# Designing a minibinder against a putative addiction module antidote protein

A phenylalanine stands in a loop near the N-terminus of our target, a putative addiction module antidote protein from Alphaproteobacteria. The binding site runs from this loop across neighbouring helices that offer both hydrophobic and charged side chains.

Target sequence: MTIELTRFDAATYLTQPEDQAQLLAAAVESGDPHIVAKAIGIVARAHGMTELARETGMKRQQLYRALGPDGNPTLETMLKVLPALGLRMRIEAAA

Starting binder, 83 residues: SIEEKHIQYVYNFLKEAKKIGEKGSSPAEAVQLIVKALRKVVKKLRKLFSKEEIEHYLPKIYESTSDKTIKILVLLLGMILSM

Co-folded model of the target and the binder:
Amino acid sequence: MTIELTRFDAATYLTQPEDQAQLLAAAVESGDPHIVAKAIGIVARAHGMTELARETGMKRQQLYRALGPDGNPTLETMLKVLPALGLRMRIEAAA
Amino acid sequence: SIEEKHIQYVYNFLKEAKKIGEKGSSPAEAVQLIVKALRKVVKKLRKLFSKEEIEHYLPKIYESTSDKTIKILVLLLGMILSM
């Protein structure tokens, strides 16, 4: 069996929670849900999908579908996943 | 080397996108301006380089810079490139 490696996976560069949070914040500020979904997927892969499944109680296959390249994670999925990633969402009033 | 020149070329586009974002009057406006600029950057880069070549250059830029804004822009560019 030949394993083909993905050429570029941003997850390999996001080793620090602060950088992960900065990427997610930028994605949200963009106003583009496709960028948000991709950013969540990258951070989840950086954390480890098997560990994330254990921490959230979600099945691995469910997480891969929700957070994969074409995923559209629900608000429920995000609310379960963010705390497991060591992150939390804060709502600020626009100035 | 030629690769180093290509990497510098891509880096220069990221610096320009950063400057465009600095004109934003709020964090949201700044990021929205940056994303708009990066979409144009992807189109320009794809005229010169394959997706695979760009994906090869991005990690090198990420690892070589101490500018956290540029690091975020590298990741945003990669995400836009994959769309």
């Amino acid at each position: 069996m030949t394993i083909e490696l993905t050429r570029f996976d941003a997850a390999t560069y996001l080793t620090q929670p602060e950088d992960q949070a900065q990427l997610l914040a930028a994605a949200v500020e963009s106003g583009d849900p496709h960028i948000v979904a991709k950013a969540i997927g990258i951070v989840a892969r950086a954390h480890g999908m098997t560990e994330l499944a254990r921490e959230t109680g979600m099945k691995r296959q469910q997480l891969y579908r929700a957070l994969g390249p074409d995923g559209n994670p629900t608000l429920e999925t995000m609310l379960k996943v963010l705390p497991a990633l060591g992150l939390r969402m804060r709502i600020e009033a626009a100035a | 080397s030629i690769e180093e020149k290509h990497i510098q070329y891509v880096y220069n586009f990221l610096k320009e996108a950063k400057k465009i974002g600095e004109k934003g009057s709020s964090p949201a406006e700044a990021v929205q301006l940056i994303v708009k600029a990066l979409r144009k950057v992807v189109k320009k880069l794809r005229k010169l380089f394959s997706k695979e070549e760009i994906e090869h250059y991005l990690p090198k830029i990420y690892e070589s810079t101490s500018d956290k804004t540029i690091k975020i822009l590298v990741l945003l560019l990669g995400m836009i490139l994959s769309m």

All structures and changes in binding here come from computation, not measurement.

Binder helix 2 initially lies against target A26, E29, S30, D32 and I35. Helix 3 meets the loop phenylalanine, F8, along with target Y13, while helix 4 covers a largely hydrophobic surface that includes target L14, L23 and I42. Replacements are always in the binder. Each trial is compared with the reference, the best design up to that point.

## 1. P59N

As a result of P59N, predicted affinity rises sharply. In helix 3, the proline rests against target F8. Asparagine keeps that contact and adds a hydrogen bond to target Y13, although binder K68 loses its salt bridge with target D19. The new bond plausibly helps, as may removing a proline from a helix. The variant becomes the reference.

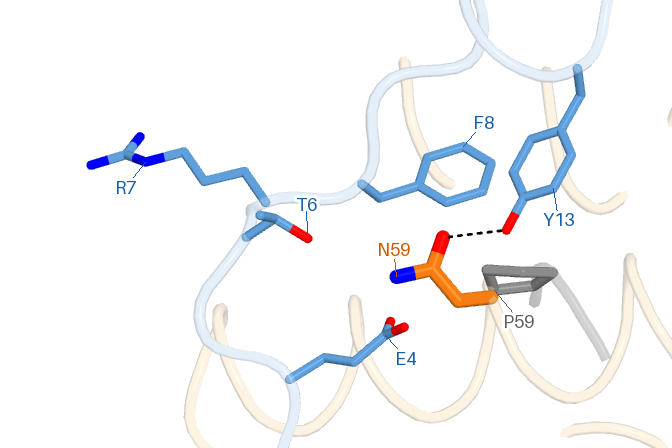
P59N with target T6, R7, F8 and Y13, showing the old side chain in gray, the new one in orange and target residues in blue. Dashes in these pictures mark polar contacts in a single prediction; the text follows the consensus of the predictions, so the two can differ.

## 2. L75F and M79I

L75F and M79I together are expected to improve binding. Both lie in helix 4. The phenylalanine retains leucine's contacts with target F8, A10, L14 and L23 and also reaches Y13. The isoleucine trades target L23 for I35 while staying against K38, A39 and I42. Binder S82 loses its hydrogen bond to target K38. A closer hydrophobic fit is a reasonable inference, but we cannot divide the credit. Both replacements enter the reference.

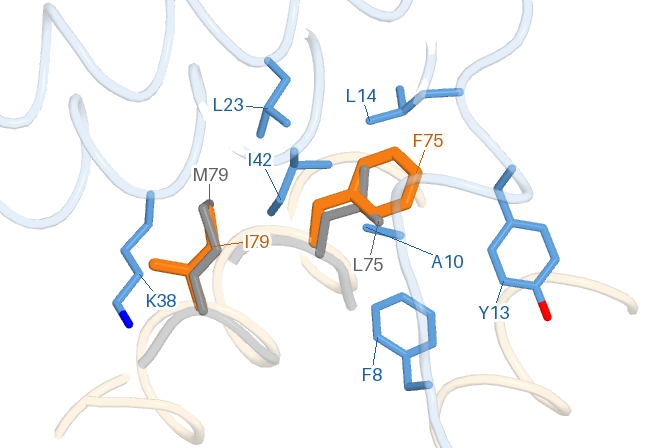
L75F and M79I with target F8, A10, Y13, L14, L23, K38 and I42.

## 3. Y62W and M83I

For Y62W with M83I, the prediction is much weaker binding. In helix 3, tryptophan extends the tyrosine's contact with target Y13 to F8 and L14. At the binder's C-terminus, residue 83 shifts from target I35 to H34 and K38. These contacts do not explain the loss, and they remind us that touching more residues need not mean fitting better. The reference stands.

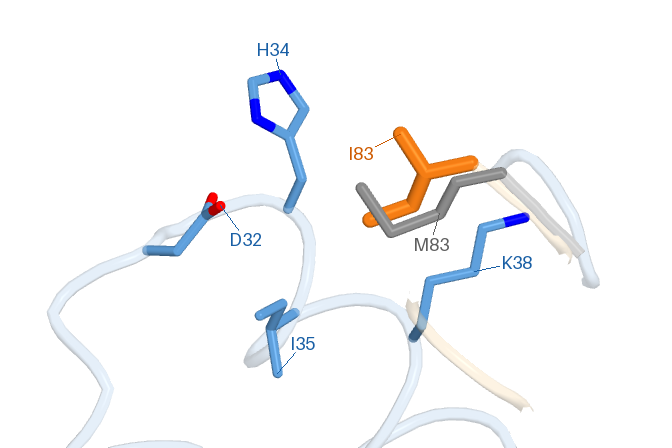
M83I with target D32, H34, I35 and K38.

## 4. E55L

E55L probably binds more loosely than the reference, according to the prediction. The helix 3 glutamate lies against target R7 and F8, whereas leucine touches only F8. The hydrogen bonds that binder N59 makes in the reference to the backbone of target T6 and R7 also disappear. An acid beside the arginine may help hold this loop in place, and we keep E55.

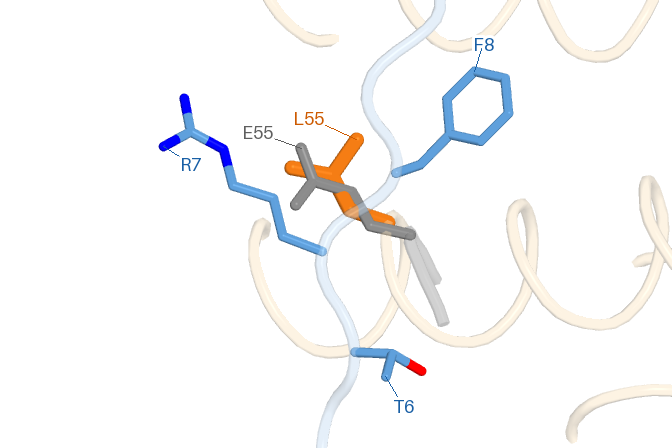
E55L with target T6, R7 and F8.

## 5. Q32V and E63R

The variant carrying Q32V and E63R loses predicted affinity. In helix 2, glutamine hydrogen-bonds to the backbone of target E29 and leans on S30. Valine cannot make that bond and only grazes both residues. In helix 3, arginine preserves the glutamate's hydrogen bond to target Y13, but binder N59 again lets go of the target's loop backbone. Either replacement could be responsible, and neither is kept.

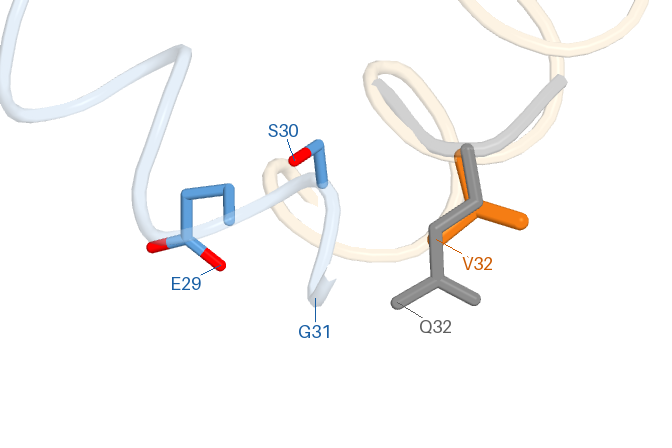
Q32V with target E29, S30 and G31.

## 6. R39K and S82G

Introduced into this binder, R39K and S82G are predicted to be about neutral for binding. Lysine maintains the salt bridge from helix 2 to target D32, suggesting that either positive side chain serves. Residue 82, at the end of helix 4, hardly meets target K38 as serine or glycine. The reference is unchanged.

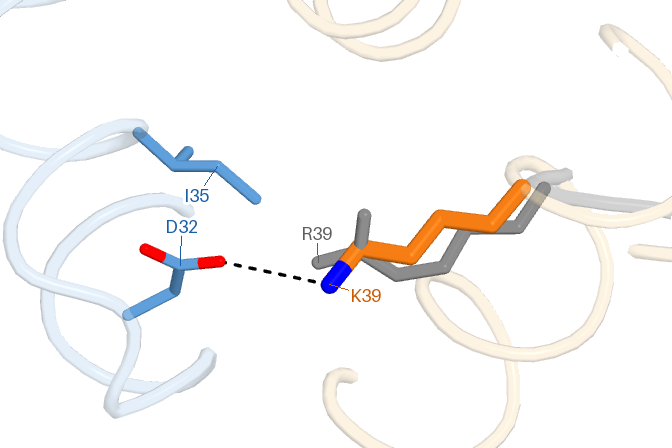
R39K with target D32 and I35.

## 7. E52V and I61A

With E52V and I61A, both in helix 3, the model shows a gain in affinity. The glutamate only brushes target L5 and T6, whereas valine settles against L5 and R7. Binder E55 also gains a hydrogen bond to the backbone of target F8. Residue 61 has no lasting target contact in either form. Valine's packing is the more visible explanation, but alanine could act through the binder's fold. Both are carried forward.

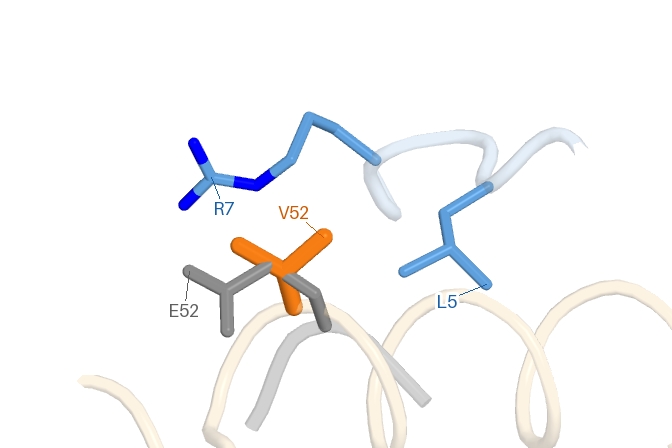
E52V with target L5 and R7.

## 8. F75Y and I79W

F75Y with I79W is expected to weaken binding severely. These helix 4 positions cover the target's hydrophobic surface in the reference, but the variant yields no reliable bound structure, so its contacts are unknown. A buried hydroxyl or an oversized indole could each disturb such a surface. We retain F75 and I79.

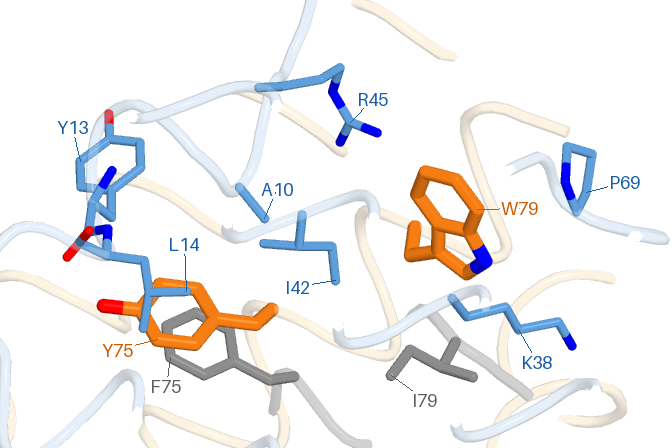
F75Y and I79W with target A10, Y13, L14, K38, I42, R45 and P69.

## 9. I72H and V74K

For I72H with V74K, the computed verdict is far worse binding. In the reference, these helix 4 residues touch target Q22 and F8, respectively. The variant cannot be placed on the target with confidence. Putting a charge against F8 may be costly, though the histidine could also contribute. Neither is adopted.

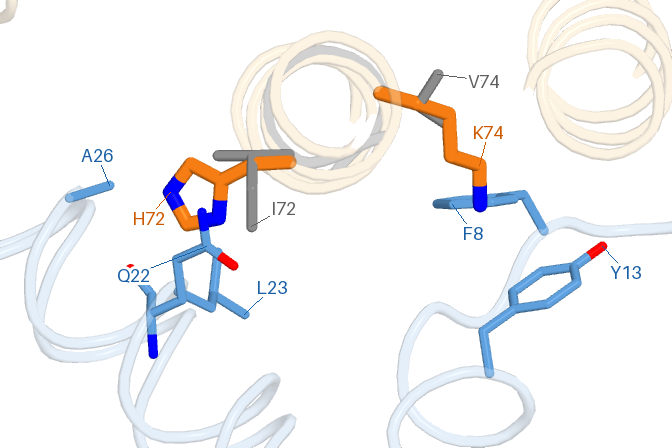
I72H and V74K, laid onto the earlier design's pose, with target F8, Y13, Q22, L23 and A26.

## 10. F75L and S82D

The prediction flags F75L with S82D as probably indistinguishable from the reference. Leucine gives up target Y13 but keeps F8, A10, L14 and L23. Aspartate turns a marginal contact with target K38 into a salt bridge. The effects may cancel, or both may be small. Either way, position 75 need not be aromatic in this combination. The reference stays.

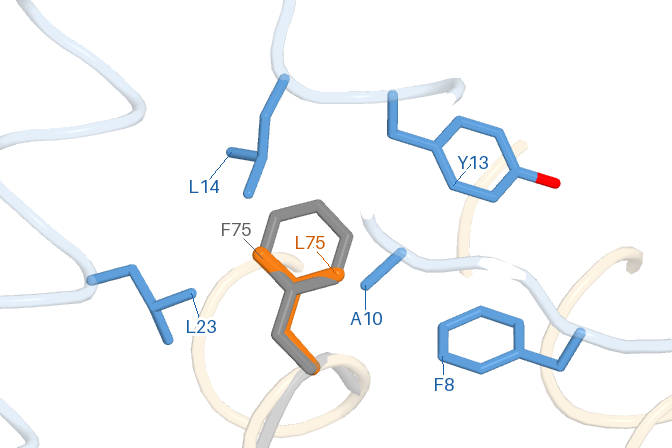
F75L with target F8, A10, Y13, L14 and L23.

## 11. E55Y

The E55Y variant has lower predicted affinity. In the current reference, the glutamate forms a salt bridge with target R7 and a hydrogen bond to the backbone of F8. Tyrosine keeps only the packing against F8, and binder V52 and H56 also lose contacts with the loop. Together with E55L, this suggests that bulk cannot replace the carboxylate. E55 remains.

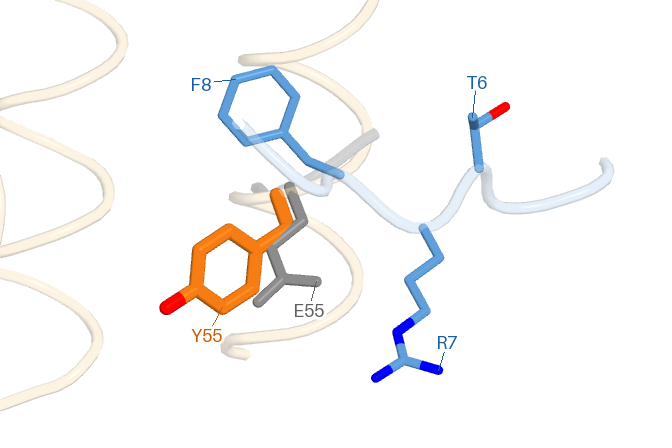
E55Y with target T6, R7 and F8.

## 12. N59Y and I72Y

Introducing N59Y and I72Y is a large setback for modelled binding. Tyrosine 59 lies against target T6, F8 and Y13 but lacks asparagine's hydrogen bonds to Y13 and the loop backbone. Tyrosine 72 gains hydrogen bonds to target D19 and Q22, while binder A28 loses its backbone bond to target E29. The new bonds apparently do not make up for what is lost, and the pair is dropped.

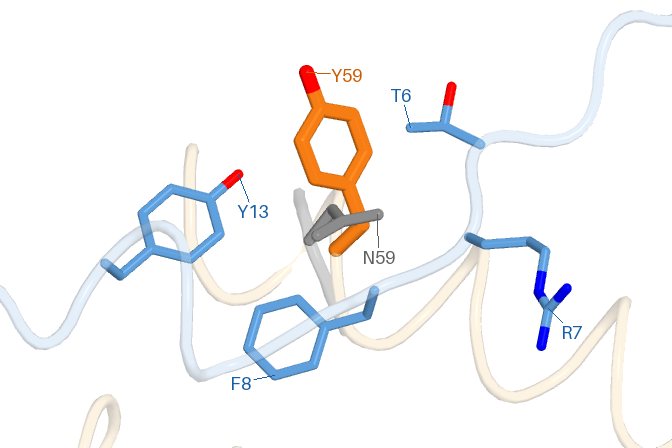
N59Y with target T6, R7, F8 and Y13.

## 13. H56W and L58F

As a result of H56W and L58F, both in helix 3, predicted affinity falls steeply. Histidine rests on target L5 and hydrogen-bonds to the backbone of T6 through both its side chain and its own backbone. Tryptophan merely skims target E4 and T6. Residue 58 touches target F8 before and after. Losing the histidine's grip is a plausible cause, though the phenylalanine may add to it. We keep the reference.

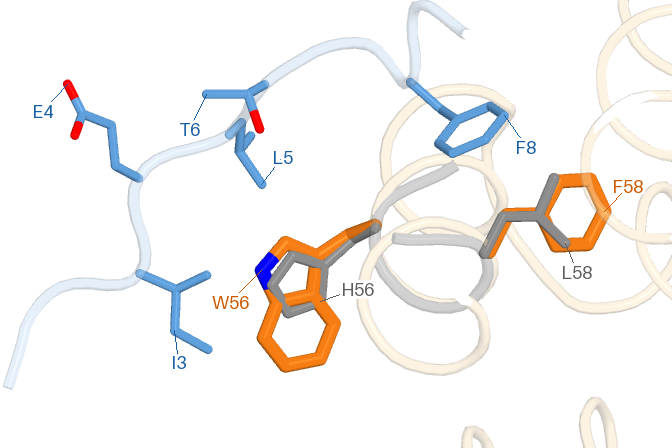
H56W and L58F with target I3, E4, L5, T6 and F8.

## 14. H56Y

H56Y alone is expected to weaken binding. Tyrosine touches target T6 without histidine's hydrogen bonds or its contact with L5. Binder V52 and E55 also lose their packing against target R7. This single replacement supports the inference that a compact, hydrogen-bonding ring suits the loop better than a larger one. H56 is retained.

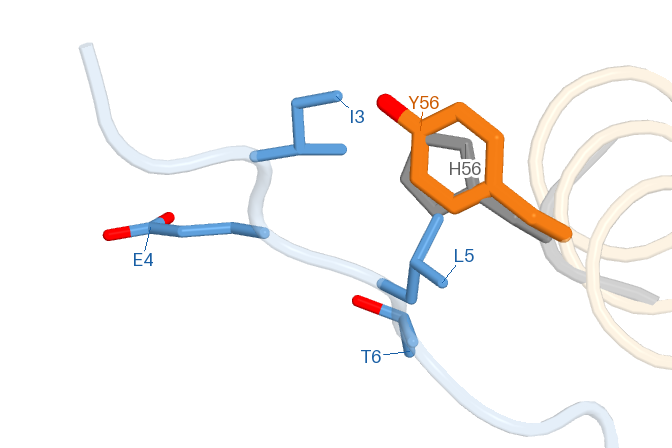
H56Y with target I3, E4, L5 and T6.

## 15. N59L and I72P

For N59L with I72P, the computed call is weaker binding. Leucine is close to asparagine in size and touches target T6, F8 and Y13, but its side chain cannot hydrogen-bond. Proline still meets target Q22, though it may strain helix 4. The result fits a preference for asparagine at 59 without isolating it. Neither replacement is kept.

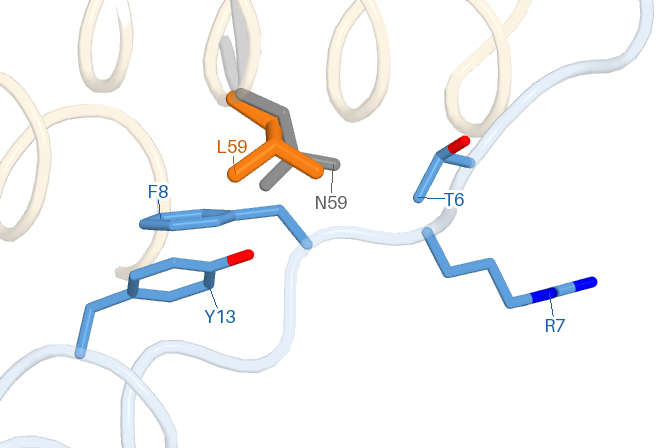
N59L with target T6, R7, F8 and Y13.

## 16. G78V and I79M

The model flags G78V with I79M as probably far looser than the reference. Methionine touches the same target residues as isoleucine: I35, K38, A39 and I42. Valine presses on target F8, which glycine scarcely reaches, and binder L58 loses its contact with that ring. Since earlier references carried M79, crowding by valine is the likelier, though unproven, explanation. The pair is discarded.

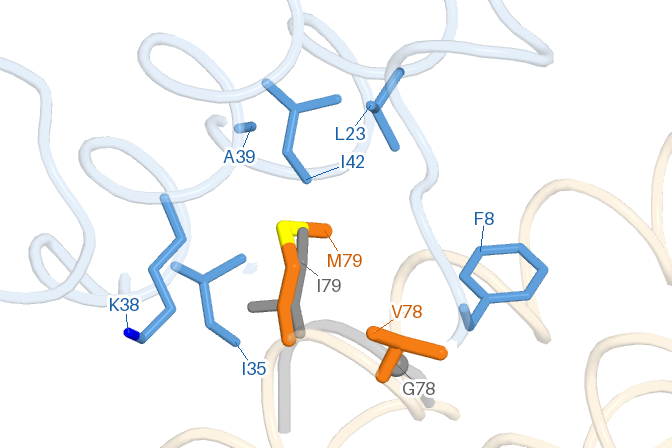
G78V and I79M with target F8, L23, I35, K38, A39 and I42.

## What this target wants from a binder

The best design comes from trial 7. It carries E52V, P59N, I61A, L75F and M79I, is predicted to bind far better than the start, and has a confidently modelled interface.

Final sequence: SIEEKHIQYVYNFLKEAKKIGEKGSSPAEAVQLIVKALRKVVKKLRKLFSKVEIEHYLNKAYESTSDKTIKILVFLLGIILSM

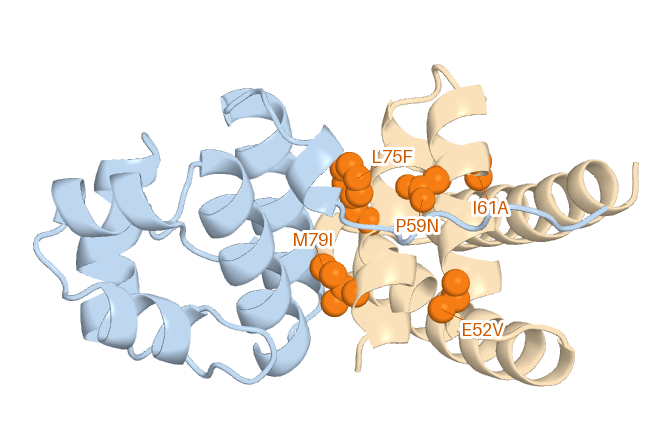
The whole final complex, with the target in pale blue, the binder in pale orange and side chains that differ from the start as orange spheres.

Along the target's N-terminal loop, the predictions favor precise polar contacts from helix 3. Binder E55 pairs with target R7, H56 bonds to the backbone of T6, and N59 links the loop backbone to Y13. A small hydrophobic residue at binder position 52 appears to suit target L5.

Around target F8 and the adjoining helices, they favor hydrophobic side chains of the right size: binder L58 and V74, phenylalanine or possibly leucine at 75, and isoleucine at 79, with glycine at 78 leaving room. On helix 2, they support keeping Q32 beside target E29 and a positive charge at 39 opposite target D32.

The predictions disfavor replacing the hydrogen-bonding residues at 55, 56 and 59 with leucine or large aromatics. Extra bulk at 62, 78 or 79 and a charge at 74 also look risky, although those warnings rest on paired replacements.